Engineer: An isoleucine on a helix of the target, a DUF3303 domain-containing protein, sits amid the side chains of a nanobody binder.

The target is: MQFIVIEDFTGCDRKEIYRRFRDRGRLKPDELVVHHSWIAADMSRCFLLVEADDVTLLQRWVIEWADLVEFEIVPVATNKDMTEALSGHL

The starting nanobody is: EVQLVESGGGLVQPGGSLTLSCAASGFTISDSALAWYRQAPGKKRELVAFISSNGTPDYMDSVKGRFTISRDNAKNSVYLQMNSLRAEDTAVYYCAAVSQKTFKLSWGQGTLVTVSS

Predicted starting complex, target first:
């Protein structure tokens, strides 16, 4: 299952976010796949397309960062995948 | 309103045991991940233990085998069993919850654990 993850740094302690990332990396479960990531041009937000078979992988990742970062997470499907789900398989 | 209230902190000797409890109100924990963080004097807050909404636990390396996180959805509560306590476990312990609806963190007020002879 795919998700759009928005990390919002507005009003956050960006120095502490940088230090944790520098010292410990992204702190995501290995099973949580990041397909793409974009940073807003003003650097206020990061947008990620991620894939996880289990929503608890997202819970694990959020727990590592939610003391410093605001998250918005939206489950998504491609238009192709949605069309195939509606096809009426037997 | 959303509240998390920790209890069970206190003074304990090295090698001793303590059970922390965290009661949630204003929401049900059934689809939340729950965590315990701690902050020792002069140190940064650190994640100690995590339990997913499905009941899968994880621990920081220094507490593995000594601490056990558990959840009781019927009592809307999360627990931390702390065994073989050491002086370096002295900290304020905070309960936290992350809903899979909002993915926002809710914090408790903290409970003090002091490990001293």
């Amino acid at each position: 299952m795919q998700f759009i993850v928005i990390e919002d740094f507005t009003g956050c302690d960006r120095k502490e976010i940088y230090r944790r990332f520098r010292d410990r990396g992204r702190l995501k479960p290995d099973e949580l796949v990041v397909h793409h990531s974009w940073i807003a041009a003003d650097m206020s937000r990061c947008f990620l397309l991620v894939e996880a078979d289990d929503v608890t992988l997202l819970q694990r990742w959020v727990i590592e960062w939610a003391d410093l970062v605001e998250f918005e997470i939206v489950p998504v499907a491609t238009n192709k995948d949605m069309t195939e789900a509606l096809s009426g398989h037997l | 309103e959303v509240q998390l209230v920790e209890s069970g902190g206190g003074l304990v000797q090295p090698g001793g045991s303590l059970t922390l409890s965290c009661a949630a109100s204003g929401f049900t924990i059934s689809d939340s991940a729950l965590a315990w963080y701690r902050q020792a004097p002069g140190k940064k807050r650190e994640l100690v233990a995590f339990i997913s909404s499905n009941g899968t636990p994880d621990y920081m390396d220094s507490v593995k085998g000594r601490f056990t996180i558990s959840r009781d959805n019927a009592k809307n509560s999360v627990y931390l069993q702390m065994n073989s306590l050491r002086a370096e476990d002295t900290a304020v312990y905070y309960c936290a919850a992350v809903s899979q609806k909002t993915f926002k963190l809710s914090w408790g007020q903290g409970t003090l654990v002091t490990v001293s002879s």

What surrounds that isoleucine?

Analyst: Target Ile63 meets binder Ala35, Leu47, Phe50 and Val98. Nearby, target Gln59 hydrogen-bonds to the CDR1 and CDR2 loops. Every structure and outcome here is a computed prediction, not a laboratory measurement.

Engineer: Call the best design so far the parent, and compare each mutant with it. What about leucine in place of binder Phe103?

Analyst: This CDR3 phenylalanine rests on target Val55, Leu58 and Ile73. The mutant scores above the start and becomes the parent. Leucine keeps those partners, while binder Gln100 reaches target Gln59 and binder Leu105 reaches target Val62. Binder Lys44 loses its salt bridge to target Glu16. A smaller hydrophobic side chain may let the loop settle closer.

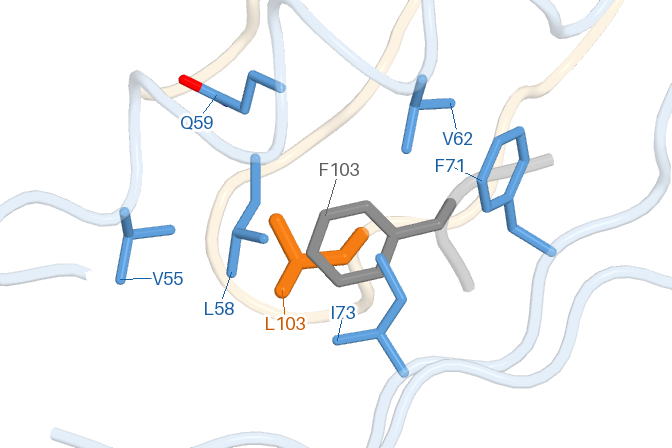
Leucine (orange) in place of binder Phe103 (gray), with target residues including Val55, Leu58 and Ile73 in blue. Each close-up shows one of several predicted models, with close polar atoms joined by dashes; the text counts only contacts that most of the models share.

Engineer: And lysine in place of binder Asp58, in CDR2?

Analyst: The aspartate forms a salt bridge with target Arg60. Predicted affinity decreases. Lysine pairs with target Glu64 instead, which apparently does not make up for losing the original bridge and putting a positive charge near the arginine.

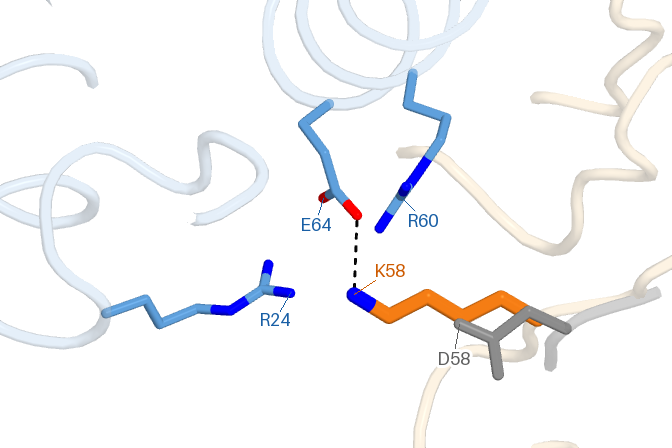
Lysine in place of binder Asp58, with target Arg24, Arg60 and Glu64.

Engineer: How does isoleucine fare in place of binder Leu103?

Analyst: Leucine covers target Val55, Leu58 and Ile73. Its isomer scores below the parent, although it touches the same residues and binder Lys44 regains its salt bridge. The contacts do not explain this; branching nearer the backbone may fit less comfortably.

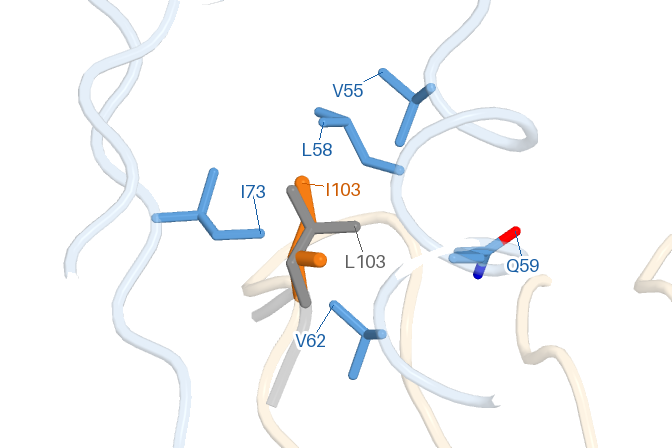
Isoleucine in place of binder Leu103, with target Val55, Leu58 and Ile73.

Engineer: Suppose CDR1 takes histidine in place of Asp31 and threonine in place of Ala33.

Analyst: Both original residues meet target Gln59, the aspartate through a backbone hydrogen bond and the alanine by packing. The predicted loss is large, and the binder cannot be placed reliably. Crowding around that glutamine is plausible, but neither replacement can be singled out.

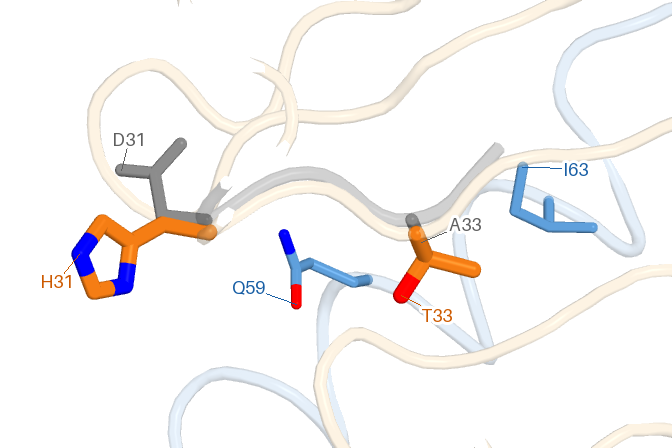
Histidine and threonine in place of binder Asp31 and Ala33, with target Gln59 and Ile63.

Engineer: What of histidine in place of Leu103 together with phenylalanine in place of Leu105, both in CDR3?

Analyst: The first leucine lies on target Val55, Leu58 and Ile73, the second on target Val62 and Ala66. This mutant scores far below the parent, with no trustworthy bound arrangement. Polarity on a hydrophobic patch, added bulk, or both could be responsible.

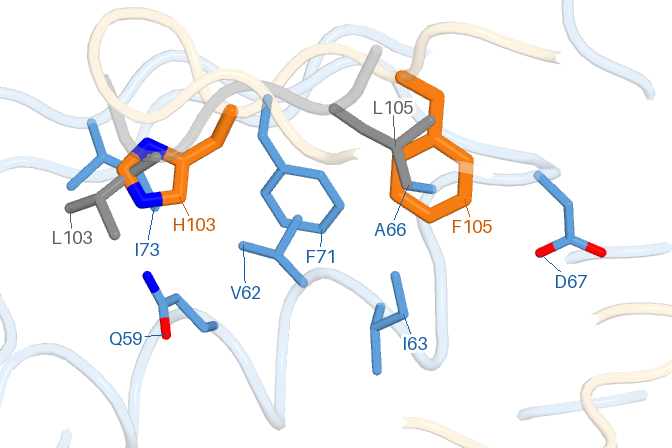
Histidine and phenylalanine in place of binder Leu103 and Leu105, with target Val62, Ala66 and Ile73.

Engineer: What happens with arginine in place of binder Ser53?

Analyst: In the parent, this CDR2 serine only grazes target Thr56 and Gln59. The replacement is predicted to diminish binding. Arginine lies against target Thr56, while binder Gln100 loses touch with target Gln59, suggesting that the long side chain disturbs nearby packing.

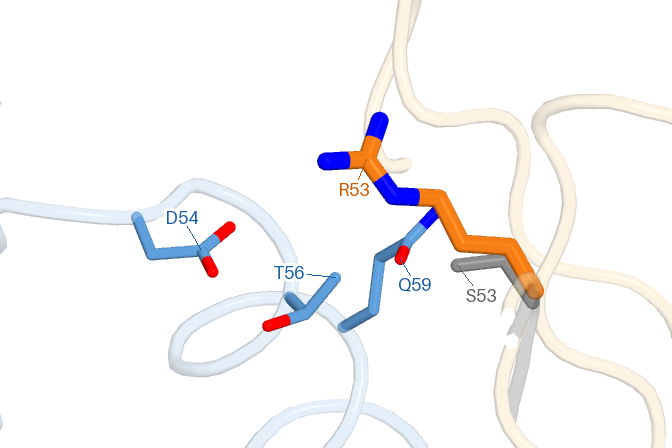
Arginine in place of binder Ser53, with target Asp54, Thr56 and Gln59.

Engineer: And glutamine in place of binder Val98?

Analyst: This CDR3 valine nestles against target Gln59, Val62 and Ile63, with a backbone hydrogen bond to that Gln59. Predicted affinity decreases sharply, and the modelled complex is too uncertain to read. A longer, polar side chain probably suits this close hydrophobic contact poorly.

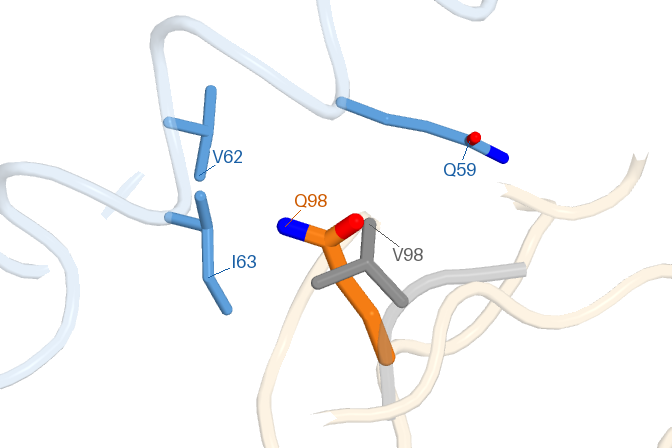
Glutamine in place of binder Val98, with target Gln59, Val62 and Ile63.

Engineer: Further along CDR3, what does glutamate do in place of Gln100?

Analyst: The glutamine touches target Val55 and Gln59. The mutant is predicted to bind more weakly. Glutamate keeps only the valine contact, and binder Leu105 leaves target Val62. Since the shape hardly changes, the negative charge is the likely cause.

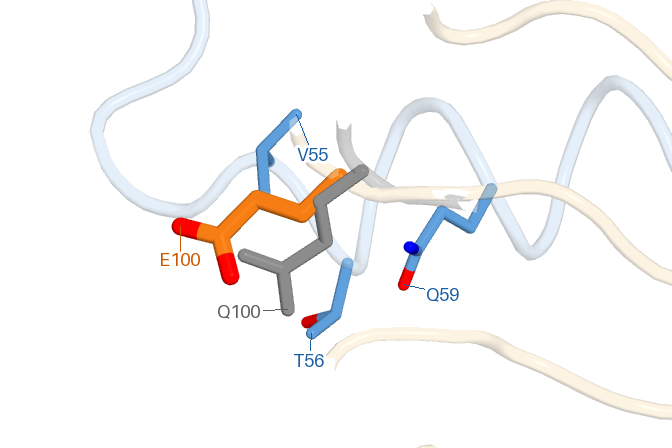
Glutamate in place of binder Gln100, with target Val55, Thr56 and Gln59.

Engineer: And lysine in place of that same Gln100?

Analyst: The starting contacts are again target Val55 and Gln59. Lysine is predicted to boost binding, and this mutant becomes the parent. It sheds the same contacts as glutamate, so those losses cannot explain the difference, though binder Tyr37 now touches target Ala66. Positive charge may suit this part of the target better, but no salt bridge appears to confirm it.

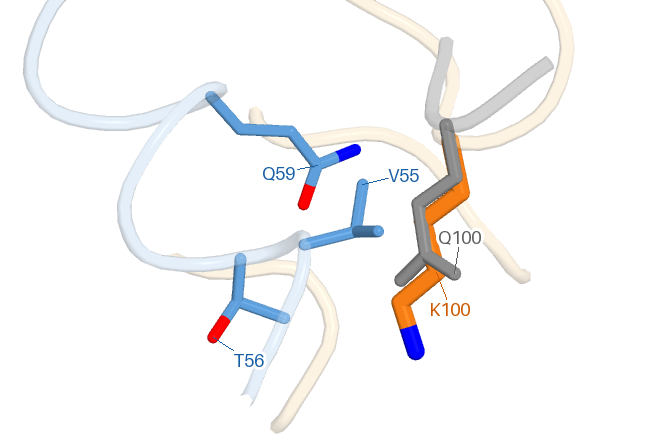
Lysine in place of binder Gln100, with target Val55, Thr56 and Gln59.

Engineer: What about valine in place of binder Ala33?

Analyst: That CDR1 alanine sits against target Gln59. The result is a large predicted loss. Valine adds a contact with target Ile63, but binder Phe50 and Asp58 both lose target Arg60, and binder Tyr37 loses target Ala66. The extra bulk seems to lever other parts of the interface apart, which could also apply to the earlier threonine.

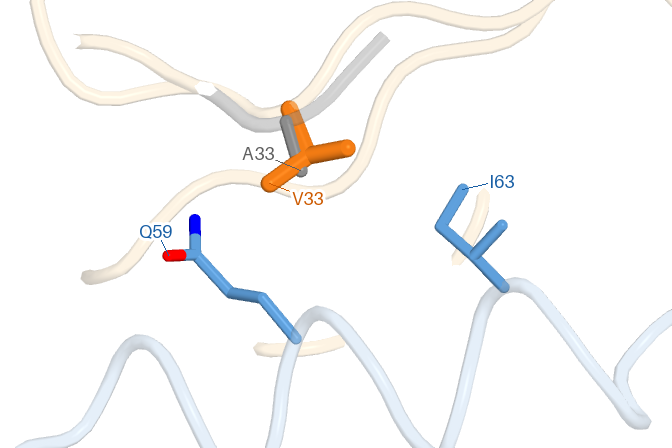
Valine in place of binder Ala33, with target Gln59 and Ile63.

Engineer: Take leucine in place of binder Gly55, in CDR2, with arginine in place of Lys104, in CDR3.

Analyst: Neither original residue has a lasting contact with the target. The pair scores below the parent. The new residues make none either, so contacts offer no explanation. Losing glycine's backbone freedom might matter, but this mutant cannot separate the replacements.

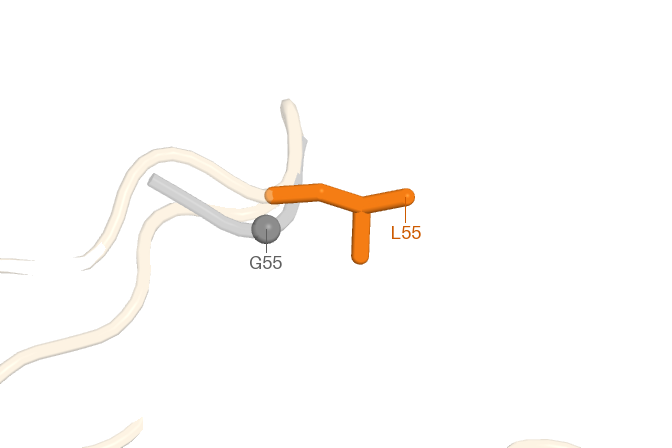
Leucine in place of binder Gly55, with no target residue near enough to show.

Engineer: How about aspartate in place of the binder's own Thr56, plus valine in place of its Leu105?

Analyst: The CDR2 threonine has no consistent target partner, and the leucine touches target Ala66. Predicted affinity increases, and both replacements pass into the parent. Aspartate also lacks a steady partner, while valine keeps the alanine contact. New hydrogen bonds link binder Tyr37 to target Asp67, and binder Lys104 to the backbone of target Phe71. The shorter valine may let its neighbours approach, though the credit belongs to the pair.

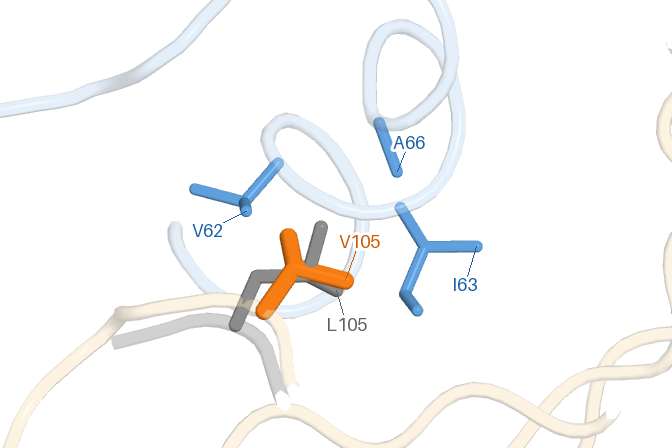
Valine in place of binder Leu105, with target Val62, Ile63 and Ala66.

Engineer: What follows from glycine in place of binder Asp58?

Analyst: The aspartate still pairs with target Arg60. The mutant is predicted to bind more weakly. Glycine holds no contact, binder Tyr37 loses target Ala66 and its hydrogen bond to Asp67, and binder Val98 loses target Ile63. Binder Leu103 gains target Gln59, but binder Lys44 nears the like-charged target Arg19. Together with the lysine result at position 58, this suggests that the salt bridge helps position the whole binder.

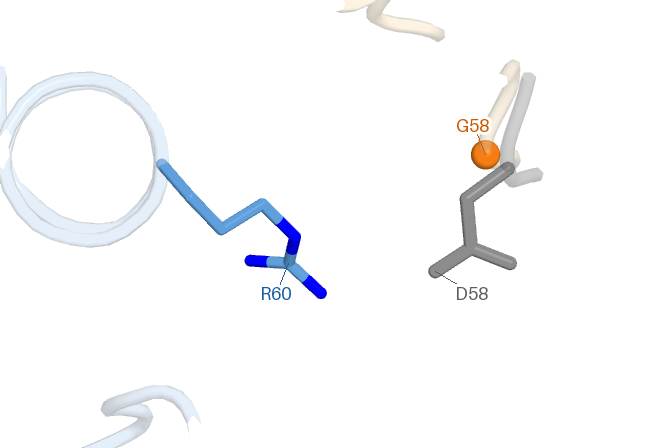
Glycine in place of binder Asp58, with target Arg60.

Engineer: And arginine in place of binder Lys104, by itself?

Analyst: The lysine now hydrogen-bonds to the backbone of target Phe71. Predicted affinity is essentially unchanged, and the parent keeps lysine. Arginine merely brushes target Glu70, Phe71 and Glu72, so that bond seems dispensable. This points toward the Gly55 replacement as the cause of the earlier paired loss, although the parent differs.

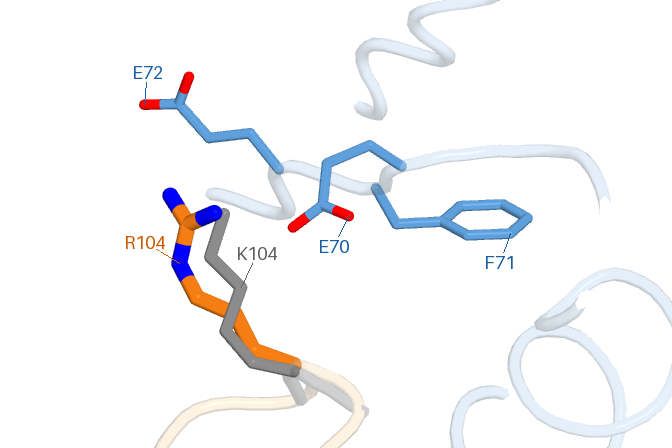
Arginine in place of binder Lys104, with target Glu70, Phe71 and Glu72.

Engineer: What does tyrosine do in place of binder Val105?

Analyst: Valine rests on target Ala66. The mutant scores far below the parent, and no dependable binding geometry emerges. An aromatic ring is probably too big here, as the earlier phenylalanine may also be.

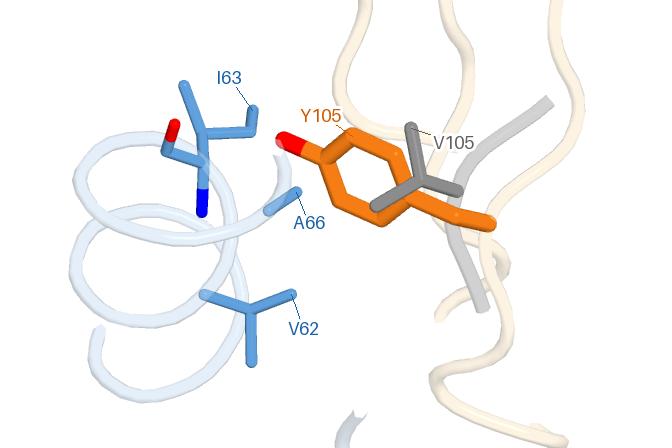
Tyrosine in place of binder Val105, with target Val62, Ile63 and Ala66.

Engineer: Back in CDR2, how does isoleucine fare in place of Ser53?

Analyst: In this parent the serine hydrogen-bonds to target Gln59. The replacement brings a predicted loss. Isoleucine trades that bond for contact with target Thr56, while binder Leu103 picks up target Gln59. As with arginine, a larger side chain seems less suitable than a small hydroxyl-bearing one.

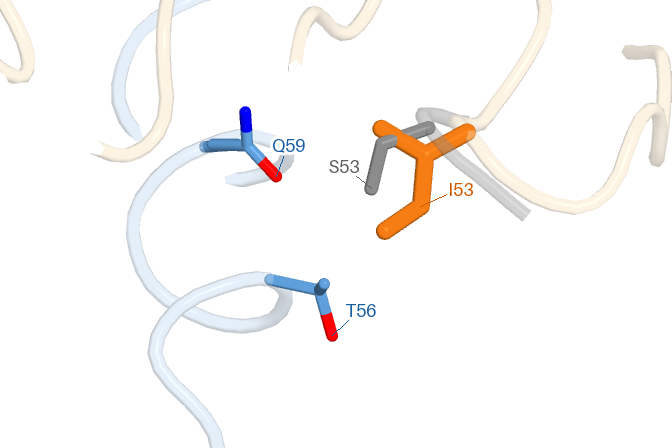
Isoleucine in place of binder Ser53, with target Thr56 and Gln59.

Engineer: And methionine in place of binder Val105?

Analyst: The valine's partner is target Ala66. Methionine is predicted to diminish binding greatly. It reaches target Ile63 as well, and binder Trp107 gains target Asp67. However, binder Tyr37 and Trp107 both leave target Ala66, and the tyrosine's hydrogen bond to target Asp67 disappears. Even a flexible long chain appears to displace these framework neighbours.

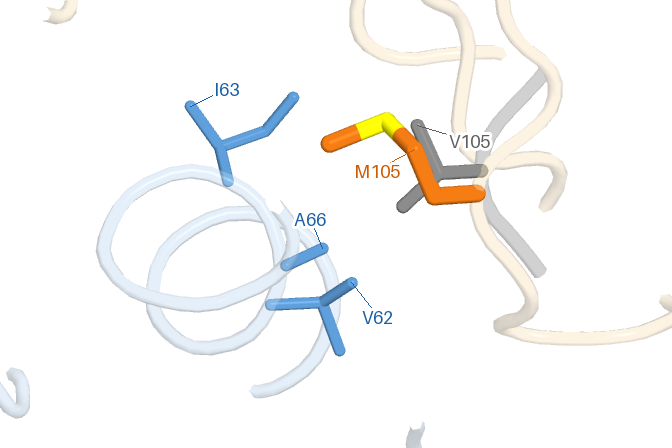
Methionine in place of binder Val105, with target Val62, Ile63 and Ala66.

Engineer: Which design comes out best overall?

Analyst: The one with leucine in place of Phe103, lysine in place of Gln100, aspartate in place of Thr56 and valine in place of Leu105. It scores far above the starting nanobody, with moderate confidence in its predicted interface.

Its sequence is: EVQLVESGGGLVQPGGSLTLSCAASGFTISDSALAWYRQAPGKKRELVAFISSNGDPDYMDSVKGRFTISRDNAKNSVYLQMNSLRAEDTAVYYCAAVSKKTLKVSWGQGTLVTVSS

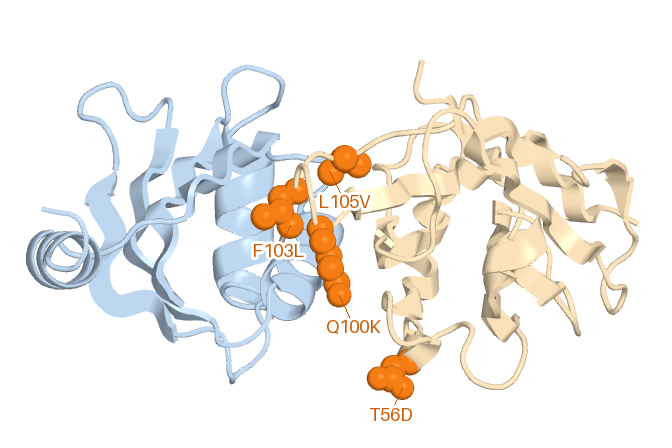
The final complex, with the target pale blue, the binder pale orange and the replaced side chains as orange spheres.

Engineer: So what does this target want from a binder?

Analyst: The predictions favor a snug hydrophobic surround for target Ile63, supplied by binder Ala35, Leu47, Phe50 and Val98. On target Val55, Leu58 and Ile73, they prefer leucine at binder position 103 to phenylalanine or isoleucine. Polar contacts frame this core: binder Asp58 pairs with target Arg60, binder Tyr37 bonds to target Asp67 and the Ile63 backbone, and binder Asp31, Ser53 and Val98 bond to target Gln59.

Elsewhere on the binder, they favor alanine at 33, serine at 53, lysine at 100 and a compact valine at 105, whose predicted gain comes jointly with aspartate at 56. Position 104 accepts lysine or arginine. They argue against bulk at 33, 53 or 105, a long polar residue at 98, negative charge at 100 and removing the acid at 58. Here, a bigger side chain that gains a contact of its own often costs its neighbours theirs.